# Substitutions in a nanobody directed at an Enterobacteriaceae fimbrial protein

A loop tryptophan was the most distinctive residue of the site studied here, on a fimbrial protein from Enterobacteriaceae. Methionines, an isoleucine and several charged residues also lined the site. All structures and binding outcomes below were computed, not measured.

Target sequence: MNFGKIPVADFSTTQGTAAAGHKVTKTVQVKCTGMLDENIVYSTFNADPVDSSANMMKVLGNDDVGIMIYDKWDRMVKVTGGKMDMDMGVNNGGAETNSLTFSAAPASATGARPQPGTFEAYATITLEITN

Starting nanobody: QVQLQESGGGLVQAGDSLRLSCAASGRTSRTYLLGWFRQAPGKEREFVAGIRRIDDETHYADFVKGRFTISRDNVKNTVYLQMNSLKPEDTAVYYCAAARETPPYFLPGDFDYWGQGTQVTVSS

Predicted structure:
């Protein structure tokens, strides 16, 4: 995911408020095999959180920047093990294509507007199957 | 085919408690949200409570005000509605429902599967 250039002025001075106009949506498709009709596929999001806030990812290169994660309904997702629904496809002989749609947005981690510069972050999305 | 089966309805007095159960099976196992709606005579079906299967996150309508508790048994794939401090205005048919997604507003149209309903009558 790439936010491109973000004017510093687009960052709110309210911690955790998404920078206006900088939310990016991603849809990931996963082909699953061996699926039973009763199986549910879901995803778990894990990243390094900003201090004590479980709703914001730390970034490298800027202590004043964090990243908020949202599900497809624009609800905040906890970055320390938050779970998301997937769009489950049709089971065709145990094979199905399942997809995850989520959004990410940069925000002030501290309530300060960040200094100019590059930032990046890493997360793990784990897909799980349950009965 | 509908594979939600409610039980536990009946006639009770105001102030009493009642526990509804809903067994889910088959296609309804591919759902993220299980819940309860109710419909009183002459009124629209309204959301009561829901529980998300993947993390047990609960949702309640404002009128519940802590009187009702939703829970589930993961092994039995059964959802429960514990209804305490019942009032005559709680009189309705209670429907178990399931959704393939966890919807933002819990409208009846967001739910894909429905039980046949169970009558709850609360006399004054």
């Amino acid at each position: 995911m790439n936010f491109g250039k973000i004017p510093v002025a687009d960052f709110s001075t309210t911690q955790g408020t998404a920078a206006a106009g900088h939310k990016v949506t991603k849809t990931v498709q996963v082909k699953c095999t061996g699926m039973l009709d009763e199986n549910i596929v879901y995803s778990t999001f894990n990243a390094d959180p900003v201090d004590s806030s479980a709703n914001m990812m730390k970034v490298l290169g800027n202590d004043d920047v964090g990243i908020m994660i949202y599900d497809k309904w624009d609800r905040m997702v906890k970055v320390t093990g938050g779970k998301m629904d997937m769009d489950m496809g049709v089971n065709n002989g145990g094979a199905e294509t399942n997809s995850l749609t989520f959004s990410a947005a940069p925000a002030s981690a501290t309530g300060a507007r960040p200094q100019p510069g590059t930032f990046e972050a890493y997360a793990t999305i784990t897909l799980e199957i349950t009965n | 085919q509908v594979q939600l089966q409610e039980s536990g309805g009946g006639l009770v007095q105001a102030g009493d408690s009642l526990r509804l159960s809903c067994a889910a099976s088959g296609r309804t196992s591919r759902t993220y949200l299980l819940g309860w709606f109710r419909q009183a005579p002459g009124k629209e079906r309204e959301f009561v409570a829901g529980i998300r299967r993947i993390d047990d996150e609960t949702h309640y309508a404002d009128f519940v005000k802590g009187r009702f508790t939703i829970s589930r048994d993961n092994v039995k794939n059964t959802v429960y509605l514990q209804m305490n401090s019942l009032k005559p205005e709680d009189t309705a048919v209670y429907y178990c429902a399931a959704a393939r997604e966890t919807p933002p507003y819990f409208l009846p149209g967001d739910f894909d599967y429905w039980g046949q309903g169970t009558q709850v009558t609360v006399s004054s």

Residues were numbered sequentially along each chain, without an antibody scheme. Each mutant was made from, and compared with, the template: the best design up to that point.

## Y32L

Put simply, Y32L was predicted to make the nanobody bind much less tightly. In CDR1, Y32 had rested against target I40, D85, M86 and M88 and hydrogen-bonded to the backbone of V41 and M86. The mutant could not be placed reliably. Leucine is hydrophobic but lacks the ring and hydroxyl, which probably both suited this partly polar surface.

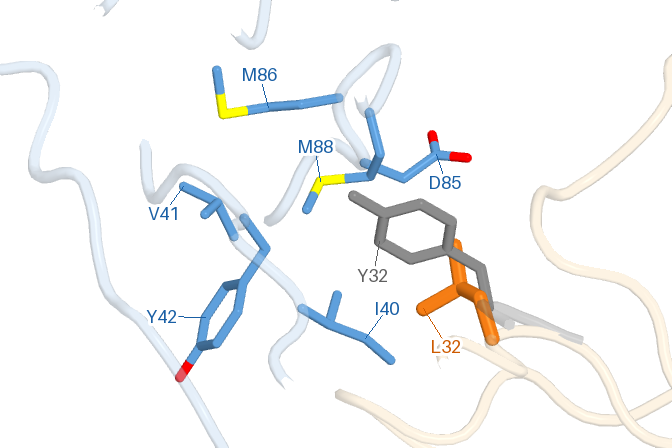
Y32L near target I40, V41, D85, M86 and M88, with the old side chain gray, the new one orange and target residues blue. Here and below, any dashes link polar atoms that lie close in one sampled model; a bond that most other predictions lack is treated as absent in the text.

## R52N+I54L

The predicted effect of R52N+I54L on binding was strongly negative. In CDR2, R52 had formed a salt bridge with target D85 and a hydrogen bond to the K83 backbone, while I54 lay against Y42 and K83. No dependable binding mode emerged. Losing the positive charge was a plausible cause, although the two substitutions could not be separated.

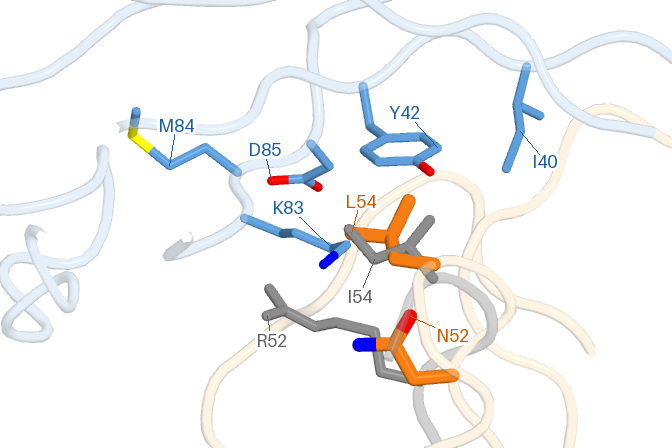
R52N+I54L beside target Y42, K83 and D85.

## T102W

For the T102W mutant, we expected weaker binding than the template's. The backbone of T102, in CDR3, had hydrogen-bonded to target W73, R75 and D85, and its side chain also bonded to D85. Tryptophan leaned on R75 but lost the side-chain bond and the link to W73. Elsewhere, the nanobody's R30 lost contacts with target D37, E38 and N39, and new backbone bonds to D37 and E38 apparently did not compensate.

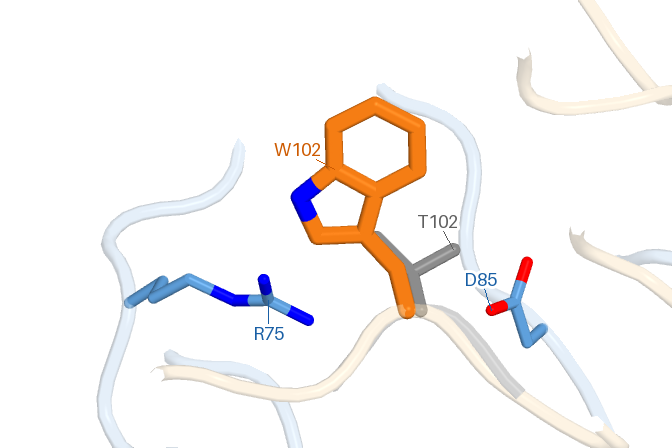
T102W with target R75 and D85.

## Y32N+P103R

Y32N+P103R was predicted to loosen the nanobody's hold. Asparagine only grazed target I40 and D85, giving up the tyrosine's packing and hydrogen bonds, and the nanobody's R30 left target D37. In CDR3, R103 settled against target W73, which proline had scarcely reached. The losses at position 32 may have outweighed that gain, but neither substitution was tested alone.

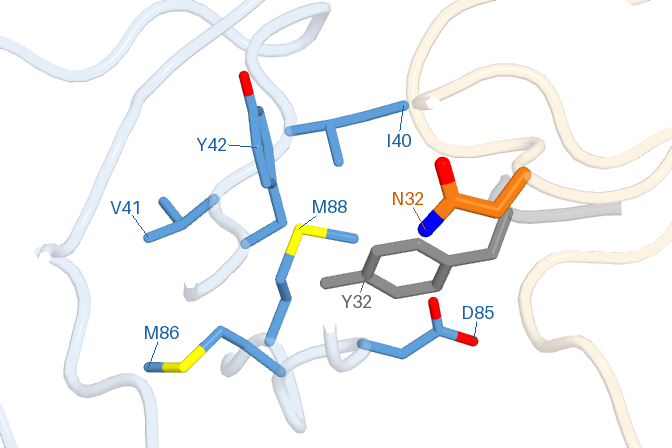
Y32N among target I40, V41, D85, M86 and M88.

## T102N+P104I

The computed effect of T102N+P104I was strongly negative, and the complex could not be modelled with confidence. The substitutions replaced the threonine bonded to target D85 and the neighbouring CDR3 proline that lay against target W73. Asparagine can hydrogen-bond, though with a different geometry, and removing proline frees the backbone. This mutant alone could not show which mattered.

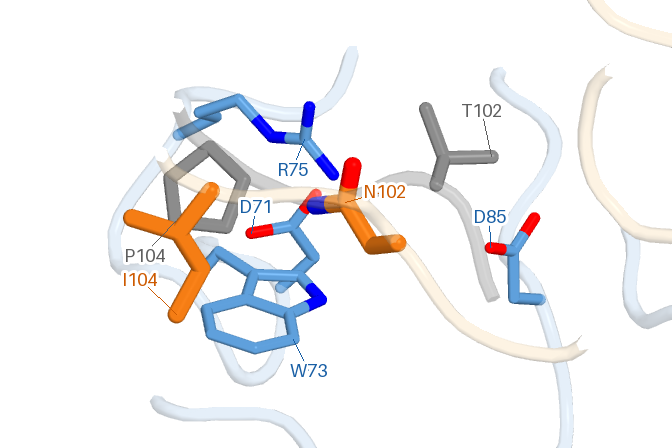
T102N+P104I, laid onto the template's pose, near target W73, R75 and D85.

## T102V

For T102V, we expected binding to fall below the template's, and no reliable pose was found. Valine nearly matches threonine in shape but carries a methyl in place of the hydroxyl. This suggested that the hydrogen bond to target D85 mattered more than simply filling the space.

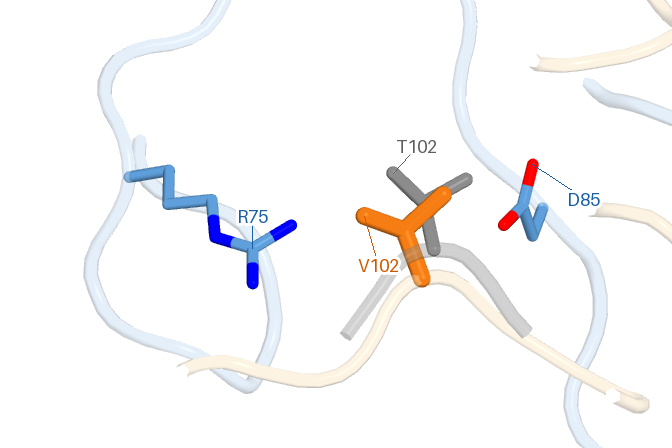
T102V beside target R75 and D85.

## Y32D+R52Y

In short, Y32D+R52Y was predicted to weaken binding greatly. The mutant had no trustworthy placement on the target. It lacked both the ring that had covered target I40 and M88 and the arginine that had paired with D85. Aspartate at position 32 might also have repelled D85.

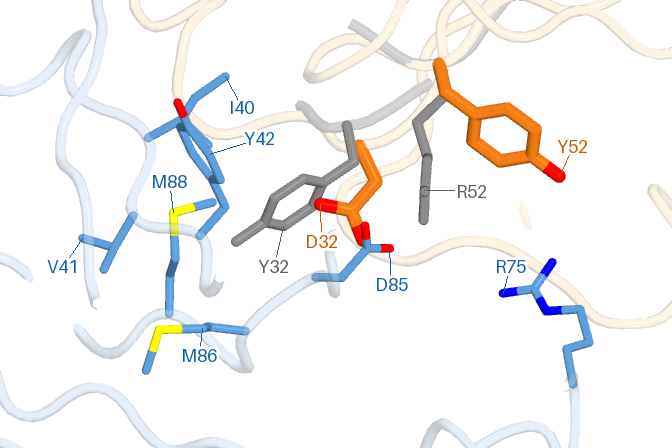
Y32D+R52Y, superimposed on the template's pose, near target I40, D85, M86 and M88.

## Y32A+R52E

The modelled effect of Y32A+R52E was strongly negative, again without a credible pose. Alanine was presumably too small to replace the tyrosine's contacts, and glutamate reversed the charge facing target D85. Their separate costs remained unknown.

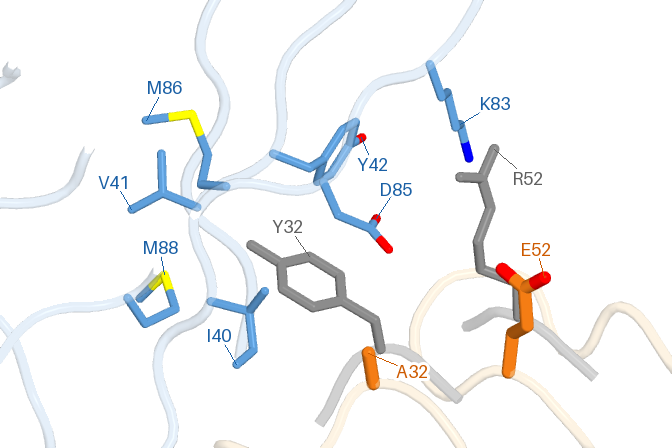
Y32A+R52E with target I40, K83, D85 and M88.

## I54V

For the I54V mutant, predicted binding was weaker than the template's. Valine still touched target Y42 and K83, so the contacts did not explain the decline. Being one carbon smaller, it may have buried less surface.

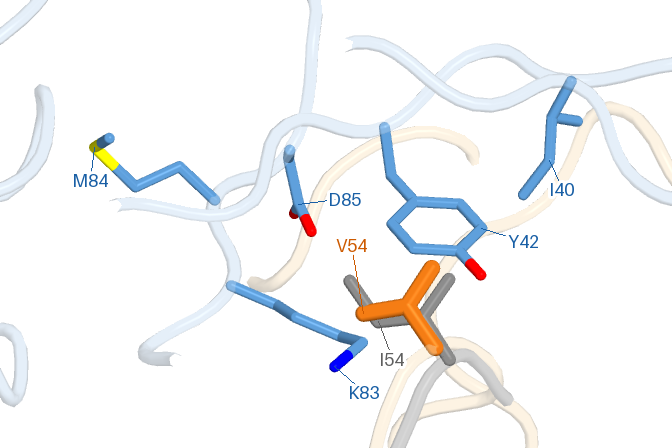
I54V beside target Y42 and K83.

## R30E+T31D

R30E+T31D was predicted to make the nanobody stick far less tightly. In CDR1, R30 had formed a salt bridge with target E96, bonded to the backbone of D37 and N39, and lain along D37, E38 and M88. T31 had merely brushed I40. No convincing complex was obtained, plausibly because the new negative charges faced an acidic patch.

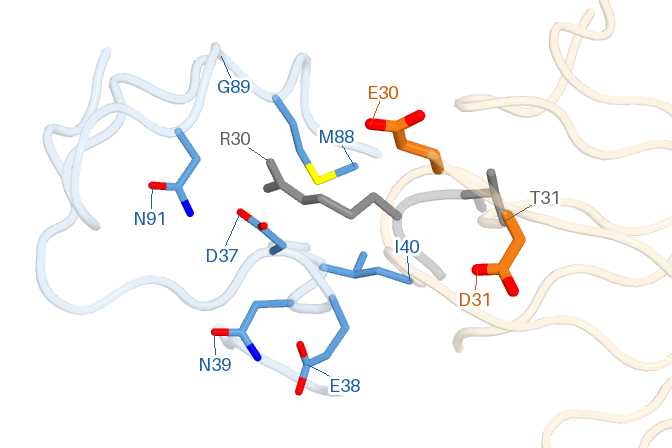
R30E+T31D, laid onto the template's pose, near target D37, E38, N39, I40 and M88.

## Y32I

The predicted effect of Y32I was negative. Isoleucine kept contact with target I40 and D85, but lost M86, M88 and the hydrogen bonds to the target backbone. The nanobody's R30 gained a bond to the G89 backbone while leaving D37 and E38. Hydrophobicity alone seemed insufficient at position 32, although why isoleucine fared better than leucine was unclear.

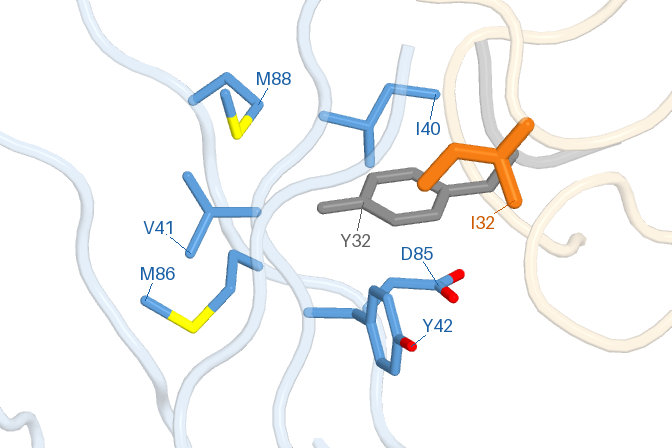
Y32I among target I40, V41, D85, M86 and M88.

## T31W

For T31W, we expected stronger binding than the template's. Threonine had only skimmed target I40, and tryptophan made similarly faint contact with I40 and M88. The gains lay elsewhere: the nanobody's I54 reached target M84, and R100 in CDR3 met M88 and bonded to the G89 backbone. The large ring may therefore have acted indirectly, by adjusting the binding loops. This mutant became the template.

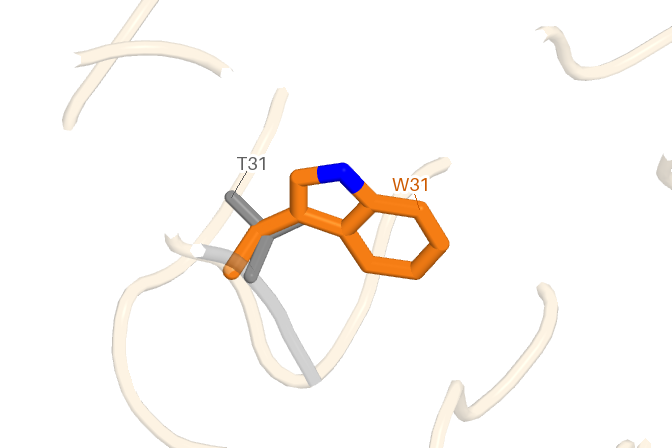
T31W, with no target residue close enough to be drawn.

## W31L

Put simply, W31L was predicted to leave binding much weaker than the new template's, and the pose became unreliable. Tryptophan's marginal contacts with target I40 and M88 did not account for so large a change. Size alone was no explanation either, since the smaller threonine had supported a pose.

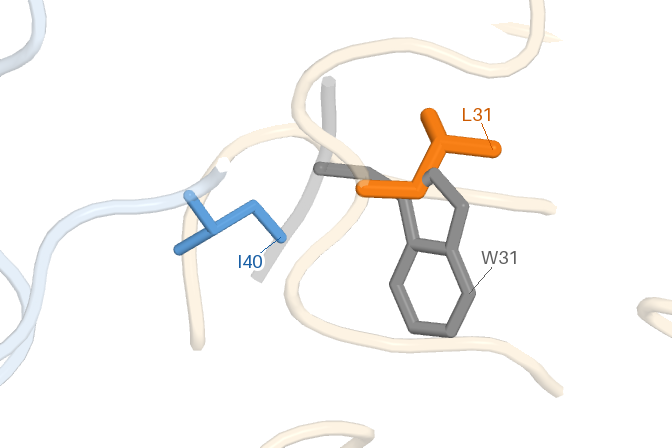
W31L near target I40.

## R52K

The computed effect of R52K was negative. Lysine kept the charge but formed no lasting target contact, forfeiting the D85 salt bridge and the bond to the K83 backbone. The nanobody's R30 and I54 also lost contact with target I40 and M84, respectively. Arginine's longer reach and multiple hydrogen-bond donors were probably needed here.

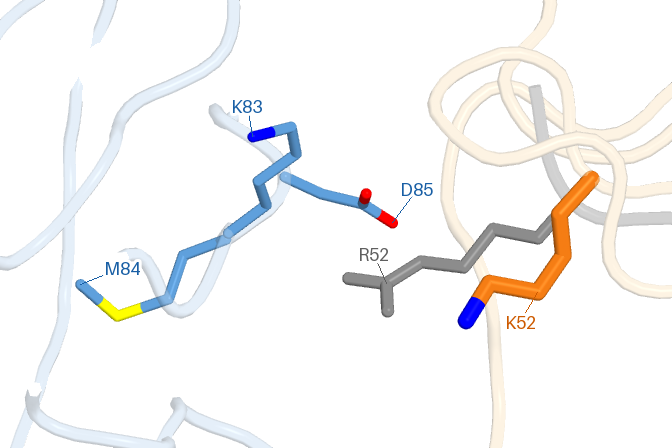
R52K with target K83, M84 and D85.

## R53K+P104I

For R53K+P104I, we expected tighter binding than the template's. In CDR2, K53 retained the arginine's contact with target I40 and its bond to the N131 backbone, and added packing against N131. I104 lay against target W73, as proline had. The nanobody's R30 lost contact with D37, and R100 lost its bonds to the M88 and G89 backbone, so the contacts did not clearly explain the gain. Neither substitution could be credited alone, but P104I's presence here pointed toward T102N as the likelier liability in the earlier pair. Both substitutions were kept.

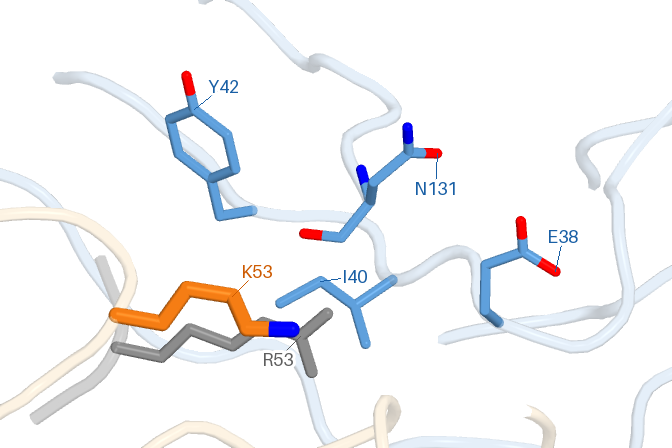
R53K near target E38, I40, Y42 and N131.

## The final design

The best design overall carried T31W+R53K+P104I. Its predicted binding was far better than the starting nanobody's, and its interface was modelled with moderate confidence.

Final nanobody: QVQLQESGGGLVQAGDSLRLSCAASGRTSRWYLLGWFRQAPGKEREFVAGIRKIDDETHYADFVKGRFTISRDNVKNTVYLQMNSLKPEDTAVYYCAAARETPIYFLPGDFDYWGQGTQVTVSS

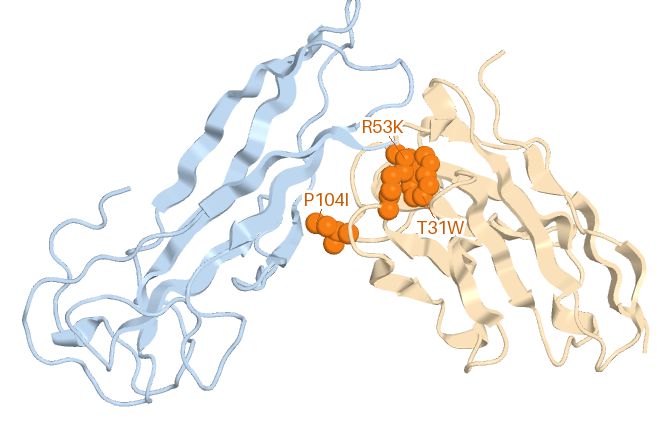
The final complex, with the target pale blue, the nanobody pale orange and side chains that differ from the start as orange spheres.

## What the predictions favored

The predictions favored a binder that surrounded target D85 with arginine at position 52, threonine's hydroxyl at 102 and tyrosine at 32. That tyrosine also covered target I40, M86 and M88 while bonding to the backbone. Arginine at 30 complemented the acidic patch of D37, E38 and E96, and isoleucine at 54 suited Y42 and K83.

Improvements came from around this core: tryptophan at 31, and lysine at 53 together with isoleucine at 104, beside target W73. The models argued against acidic residues facing the target's carboxylates, smaller side chains at 32 or 54, and leucine at 31. Even conservative replacements, such as lysine at 52 or valine at 102, were disfavored.